# A nanobody interface with 2'-deoxynucleoside 5'-phosphate N-hydrolase 1

The target is 2'-deoxynucleoside 5'-phosphate N-hydrolase 1 from the PVC group: MRFFLAGIMQGSNRGDTLEEQDYRGQLTKLLNEYFQGSEIYDPLQGNEGSLGYNDETARATFVGHNQMCREVDVVVAYVPEASMGTAIEIWEAYSHGKVVISISPLARNWVIRLCSHYVCEDLAAFEAALSSQQIQQTISEQLT

The starting nanobody, numbered sequentially along its chain, is: EVQLVESGGGLVQAGGSLRLSCVASGIIVEKHTMAWYRQPPGNERDWVATIQGSFTLEADSVKGRFTVSRDNAKNTLYLQMNSLEPEDTATYYCWDEKSQIWGQGTLVTVSS

In silico complex, binder last:
């Protein structure tokens, strides 16, 4: 099963996000634990300097990631704050029949509410939903 | 200093196969996110495939026909292209996300 970890570092602000520097590592660990044999793409790995990309590289990265969201099995979107880039990735997955699992407190946001097959408030809720098999059930129902 | 050198392009008949190679220097391919892109004549550069660790993904237009892989001992990225179609005619580029470096490209022409 192929996962895409959607979400950006909220690099300019450090409010509620101090632990968020490790969220991709935490997600990778949880997904490997509950989905053995899964393959996980982390778009931030190797792209730490993406803000300095020229337009050609930025376009290739942006288009490539959006196209990957159309082709993976599941997008796990970490959205502690609104993000236009993440919203596009969610839409690409949702509109192409891929499963979207969102981790976000933005319960009233239309992208989160309407384009997610399952919404968790935070990482703790995501872990609880994995341990209770709710995430696995959602994925199975959508991919079958 | 990062260099990516593609090879293996050429003229092939529809239904044929080619294997593209991207030999890297200045990086360790195993530790990088790398991708193949292609630019059809008169068109924009399109994503073809990505490899990151054990993760591989190919675009829907080439799924089941193209496979991305690497050889860590040779520090080389590959694109195996099977069941080639005229629509696959393009210049193919290797790309390293971390360094932002593109290869020079290798032309694939698929004749009917």
């Amino acid at each position: 099963m192929r996962f895409f970890l959607a979400g950006i570092m909220q690099g300019s602000n450090r409010g509620d996000t101090l632990e968020e520097q490790d969220y991709r590592g935490q997600l990778t660990k949880l997904l490997n634990e509950y989905f053995q044999g899964s393959e996980i793409y982390d778009p931030l790995q190797g792209n730490e300097g993406s803000l300095g990309y020229n337009d050609e590289t930025a376009r290739a990265t942006f288009v490539g990631h959006n196209q990957m969201c159309r082709e993976v099995d599941v997008v796990v979107a970490y959205v502690p704050e609104a993000s236009m880039g993440t919203a596009i990735e969610i839409w690409e997955a949702y509109s192409h029949g891929k499963v979207v699992i969102s981790i976000s407190p933005l319960a009233r946001n239309w992208v989160i509410r309407l384009c997610s097959h399952y919404v968790c408030e935070d990482l703790a809720a995501f872990e609880a939903a994995l341990s209770s098999q709710q995430i696995q059930q959602t994925i199975s129902e959508q991919l079958t | 200093e990062v260099q990516l050198v593609e090879s293996g392009g050429g003229l092939v008949q529809a239904g044929g196969s080619l294997r593209l190679s991207c030999v890297a220097s200045g990086i360790i391919v195993e530790k990088h996110t790398m991708a193949w892109y292609r630019q059809p004549p008169g068109n924009e550069r399109d994503w073809v495939a990505t490899i990151q660790g054990s993760f591989t993904l190919e675009a829907d237009s080439v799924k089941g026909r193209f496979t991305v892989s690497r050889d860590n001992a040779k520090n080389t990225l590959y694109l195996q292209m099977n069941s080639l179609e005229p629509e696959d005619t393009a210049t193919y580029y290797c790309w390293d996300e971390k360094s932002q470096i593109w290869g020079q490209g290798t032309l694939v022409t698929v004749s009917s």

All structures and binding effects here are computed rather than measured, and may be mistaken.

## CDR2 and neighbouring CDR1

Should the binder mutations F55W and L57V be made together, recognition of the target is predicted to deteriorate. Originally, F55 rests against target E39, I40, Y41, M68 and V72, and L57 against target R2, M68 and E71. The variant cannot be placed reliably, neither mutation can be blamed alone, and the starting design is retained.

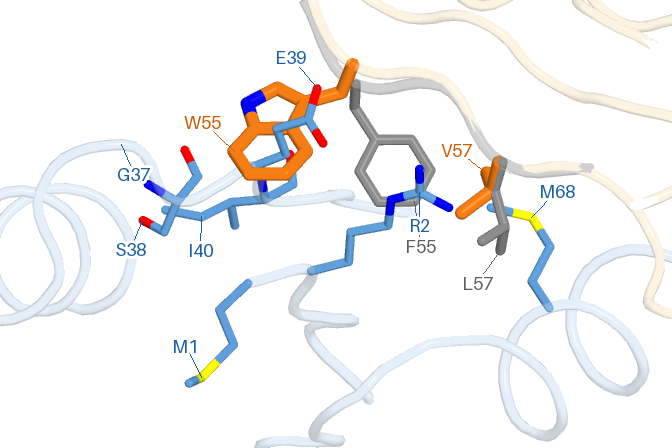
F55W and L57V are laid onto the earlier design's pose near target R2, E39, I40 and M68, with old side chains gray, new ones orange and target residues blue. Only one of the repeated predictions is pictured each time, with dashes for its possible hydrogen bonds; some don't hold up in repeat predictions, and the text doesn't count them.

The T33S and L57M variant is set against the starting design, and its predicted binding is superior. Serine largely withdraws from target Y41, while methionine keeps leucine's partners and also reaches target V72. A longer, flexible side chain may suit this partly hydrophobic patch, although the step does not separate the mutations. Both are carried forward.

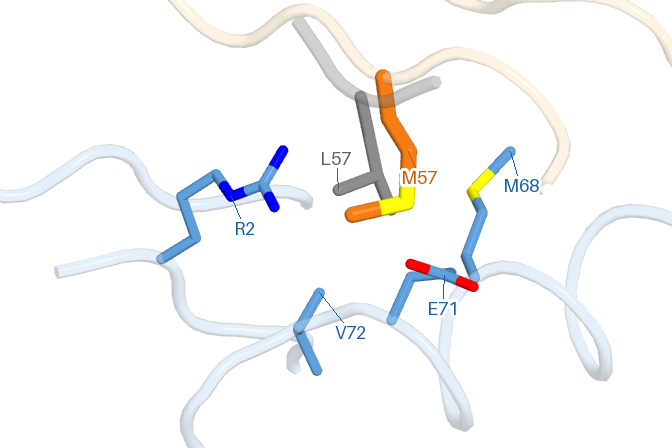
L57M is shown with target R2, M68, E71 and V72.

When introduced into this binder, F55P severely impairs modelled binding. Phenylalanine lies along the target strand from E39 to Y41, whereas the proline variant has no dependable binding mode. Losing the aromatic surface and constraining the backbone could both contribute.

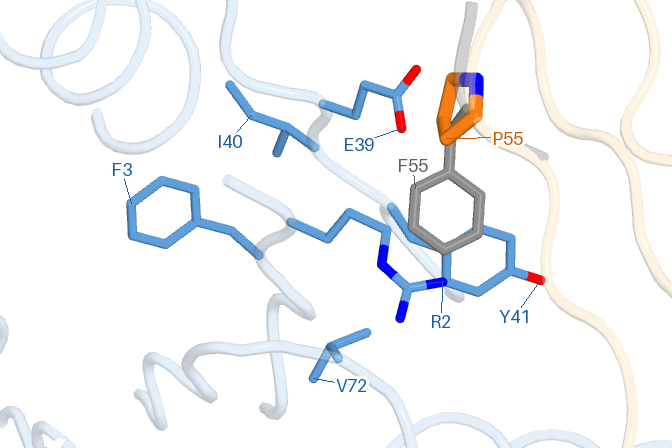
F55P is shown with target R2, E39, I40, Y41 and V72.

Should T50Y be made, recognition is expected to deteriorate sharply. The small threonine sits against target Y41 and M68, and with tyrosine no convincing complex emerges. There may be too little room here for a rigid ring.

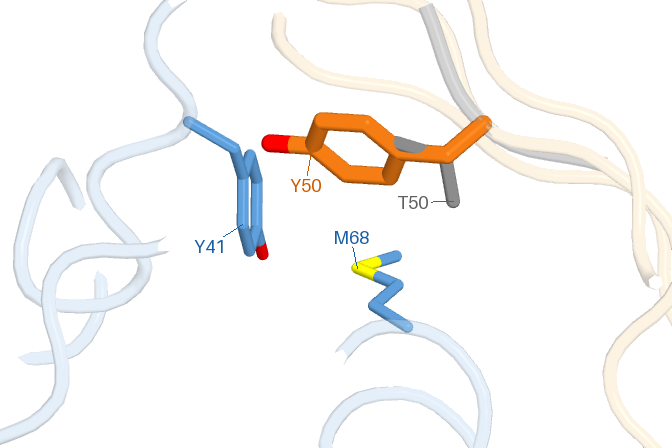
T50Y is shown with target Y41 and M68.

Set against the best design so far, the T56N variant is superior in predicted binding. Threonine and asparagine both merely graze target R2 and E39, so the contacts do not explain the gain. T56N is kept.

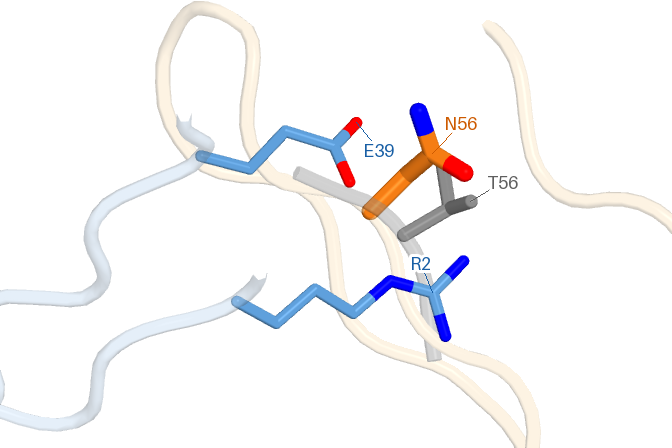
T56N is shown with target R2 and E39.

When introduced into CDR1, K31D has no appreciable effect on computed binding. Either residue only brushes target Q45, which suggests that the position is too peripheral for a charge reversal to matter. Lysine stays.

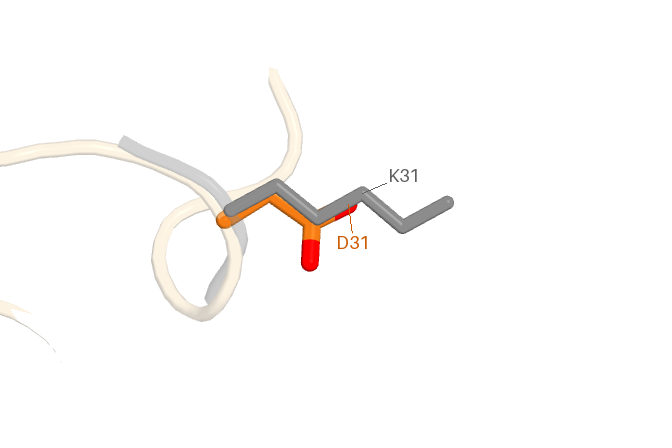
K31D is shown, with no target residue near enough to draw.

Should S54L and M57W be combined, predicted recognition deteriorates greatly. Beforehand, S54 skirts target S38 and E39, and M57 lies against target M68, E71 and V72. Afterwards, the binder's placement is uncertain. Tryptophan may be too bulky for the site methionine occupies, but the leucine could also be responsible.

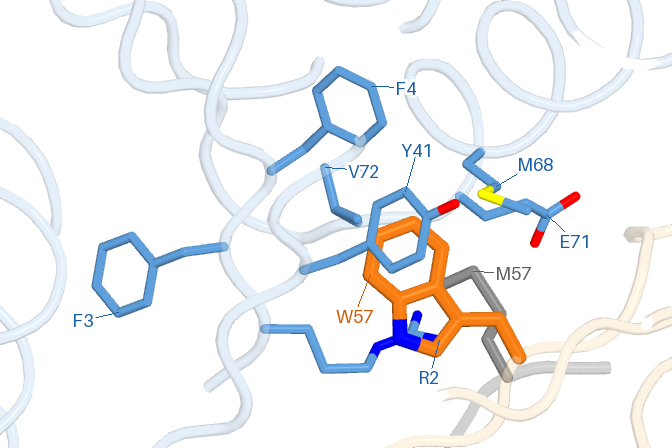
M57W is shown with target R2, Y41, M68, E71 and V72.

The F55R variant is compared with the best design so far, and its modelled binding is far inferior. No reliable arrangement replaces the packing of phenylalanine on the target strand. Although arginine could in principle pair with target E39, its charge is probably unwelcome near target R2 and the nonpolar I40 and V72.

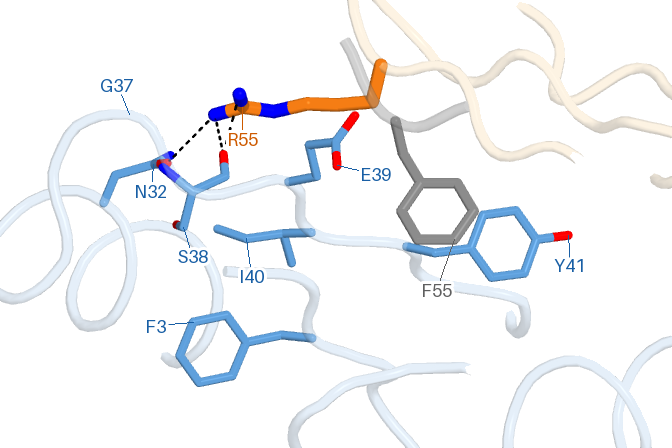
F55R is shown with target F3, S38, E39, I40 and Y41.

## CDR3 position 97 and the small residues of CDR2

When introduced into CDR3, E97P greatly improves predicted binding. Glutamate hydrogen-bonds to target Y41, N47 and H65, while proline gives up these bonds and settles against the target loop at G46 and N47. Elsewhere, binder N56 gains a backbone hydrogen bond to target E39, and binder W95 exchanges target T61 for Y53. Proline may hold CDR3 in a favourable shape while avoiding the cost of burying a charge. E97P joins the best design so far.

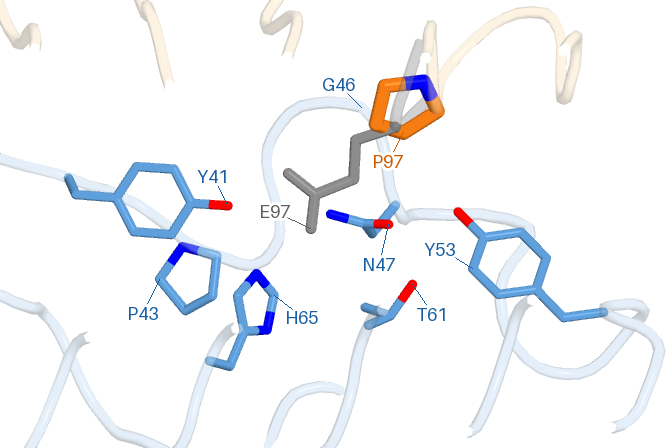
E97P is shown with target Y41, G46, N47 and H65.

Should T50Q be made, recognition is predicted to continue essentially unaltered. Threonine now contacts target Y41, and glutamine adds M68 without evident benefit. Its flexibility may explain why it is tolerated where tyrosine is not. Threonine is retained.

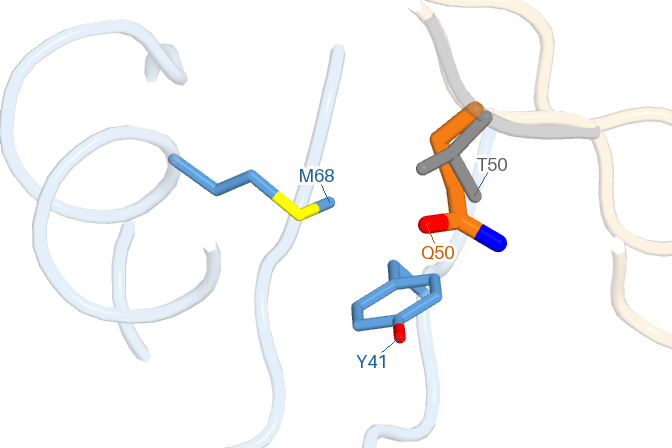
T50Q is shown with target Y41 and M68.

The S54A and P97T variant is set against the best design so far, and its computed binding is much inferior. Position 54 remains marginal, and threonine meets target G46 and N47 as proline does. However, binder N56 loses the backbone hydrogen bonds it has by now with target R2 and E39, and binder W95 leaves target Y53. This is consistent with a conformational role for proline, although S54A may contribute.

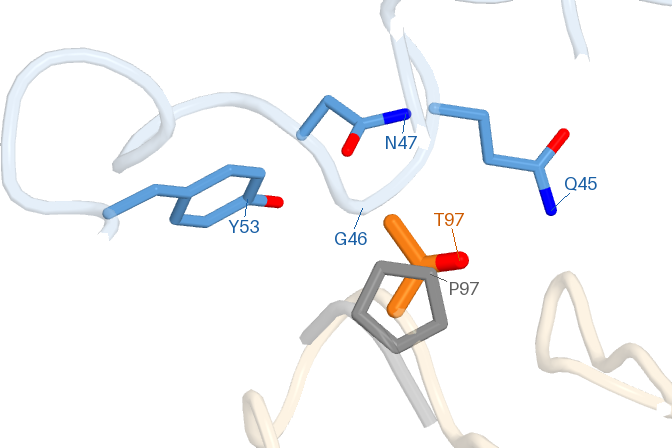
P97T is shown with target Q45, G46, N47 and Y53.

## The target's E39 to Y41 strand and adjoining loop

When introduced together, S33G and F55L impair predicted binding. Glycine gives up serine's faint contact with target Y41 and Q45. Leucine keeps target R2, E39 and Y41 but loses I40 and M68, suggesting that it covers the patch less fully than phenylalanine. The share of each mutation is unresolved, and neither is kept.

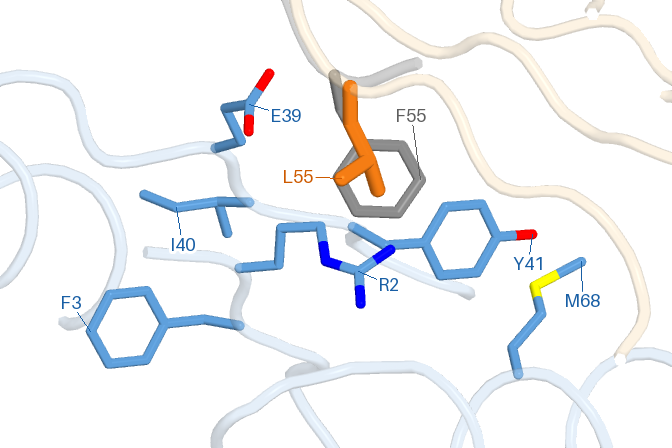
F55L is shown with target R2, E39, I40, Y41 and M68.

Should F55V and N56S be made, recognition is expected to deteriorate markedly. Of phenylalanine's target partners, valine retains only E39 and I40, and position 56 no longer hydrogen-bonds to target R2 and E39. Because those bonds involve the binder's backbone, their loss may reflect a shift of CDR2, which either mutation could cause.

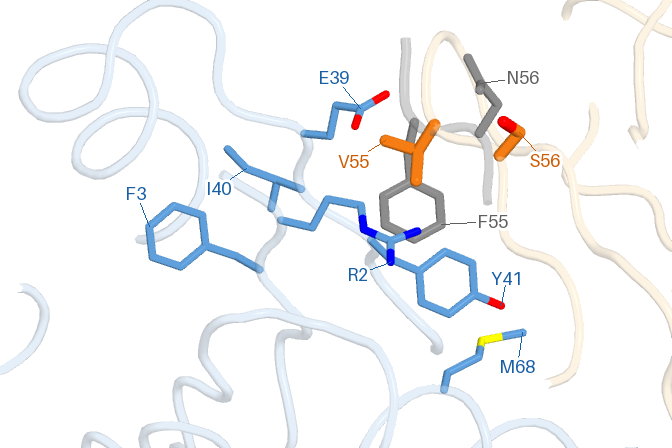
F55V and N56S are shown with target R2, E39, I40, Y41 and M68.

Against the best design so far, the Q52Y variant is far inferior in modelled binding. Glutamine fits against target Y41, D42 and Q45 and hydrogen-bonds to the D42 backbone. Tyrosine keeps only the Q45 contact, and the backbone bonds of binder N56 also disappear. The slender amide seems to provide a geometry that the ring cannot reproduce.

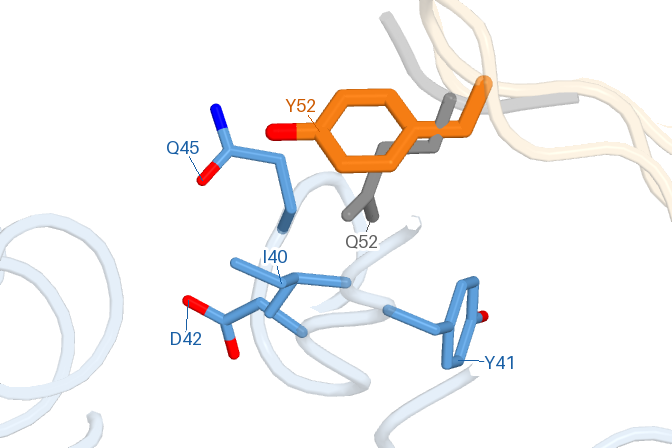
Q52Y is shown with target I40, Y41, D42 and Q45.

When introduced into this binder, P97F strongly impairs predicted binding. Phenylalanine preserves the contacts with target G46 and N47 and even adds a backbone hydrogen bond to target Y53, yet binder N56 again loses its bonds to target R2 and E39. Since this step isolates position 97, it strengthens the inference that proline's compact, constrained shape matters more than additional local contacts.

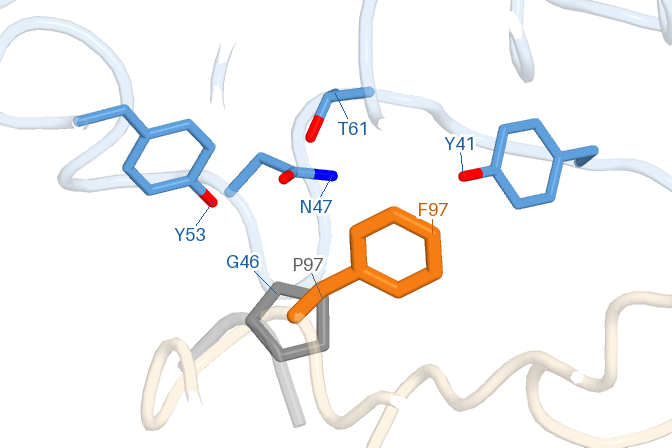
P97F is shown with target G46, N47 and Y53.

Should F55I be made, computed recognition deteriorates substantially. Like leucine, isoleucine touches target R2, E39 and Y41 but misses I40 and M68, while binder M57 trades target R2 and E71 for Y41 and M68. Hydrophobicity alone appears insufficient at position 55, where the flat phenyl ring probably supplies the required reach.

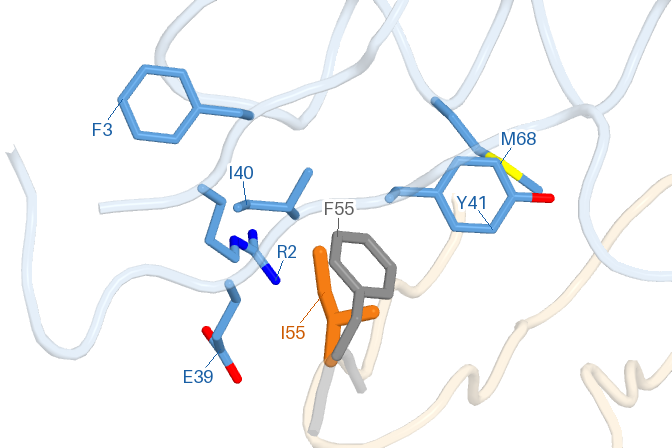
F55I is shown with target R2, E39, I40, Y41 and M68.

The S33T and P97E variant, which restores two starting residues, is set against the best design so far, and its predicted binding is far inferior. Position 33 stays at the fringe of target Y41 and Q45. Glutamate forfeits proline's fit against target G46 and N47, making only glancing contacts with Y41, Q45, Y53 and H65. The earlier step with E97P alone suggests that position 97 accounts for much of the loss.

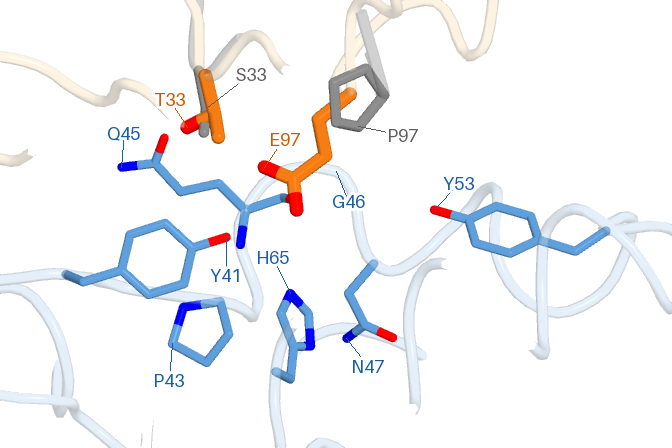
P97E and S33T are shown with target Y41, Q45, G46, N47, Y53 and H65.

## The interface as a whole

The best design overall carries T33S, T56N, L57M and E97P, and is predicted to bind far better than the starting nanobody. Its modelled interface is a confident one, and its sequence is: EVQLVESGGGLVQAGGSLRLSCVASGIIVEKHSMAWYRQPPGNERDWVATIQGSFNMEADSVKGRFTVSRDNAKNTLYLQMNSLEPEDTATYYCWDPKSQIWGQGTLVTVSS

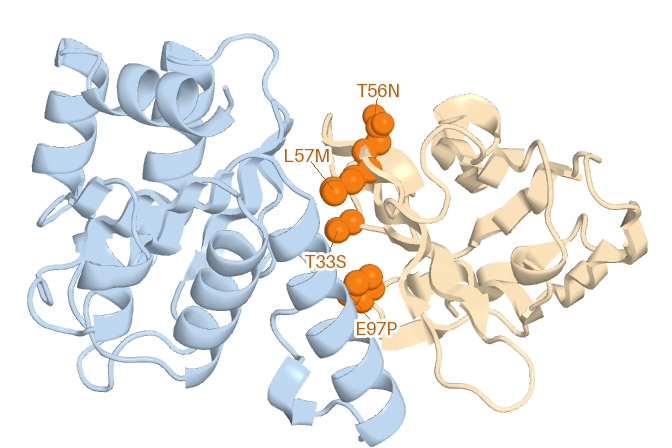
The whole final complex is shown with the target pale blue, the binder pale orange and the side chains that differ from the start as orange spheres.

The predictions favour a CDR2 closely fitted to the target's E39 to Y41 strand. This means phenylalanine at position 55, glutamine at 52 to reach the target D42 backbone, and asparagine at 56, whose backbone bonds to target R2 and E39. Flexible methionine at 57, beside target E71 and V72, is favoured together with serine at 33, although their effects are not separated. In CDR3, proline is preferred at 97, against target G46 and N47.

Unvaried binder residues complete the modelled interface. Y37, W47, W95 and W102 lie on the target's helical surface from T57 to M68, and binder R45 forms a salt bridge with target E56.

The predictions disfavour tyrosine at 50 or 52 and every tested variant that replaces F55 or P97. Valine and tryptophan at 57 are also suspect, though each is tested only alongside another mutation. Aspartate at 31 and glutamine at 50 are tolerated but offer no predicted gain.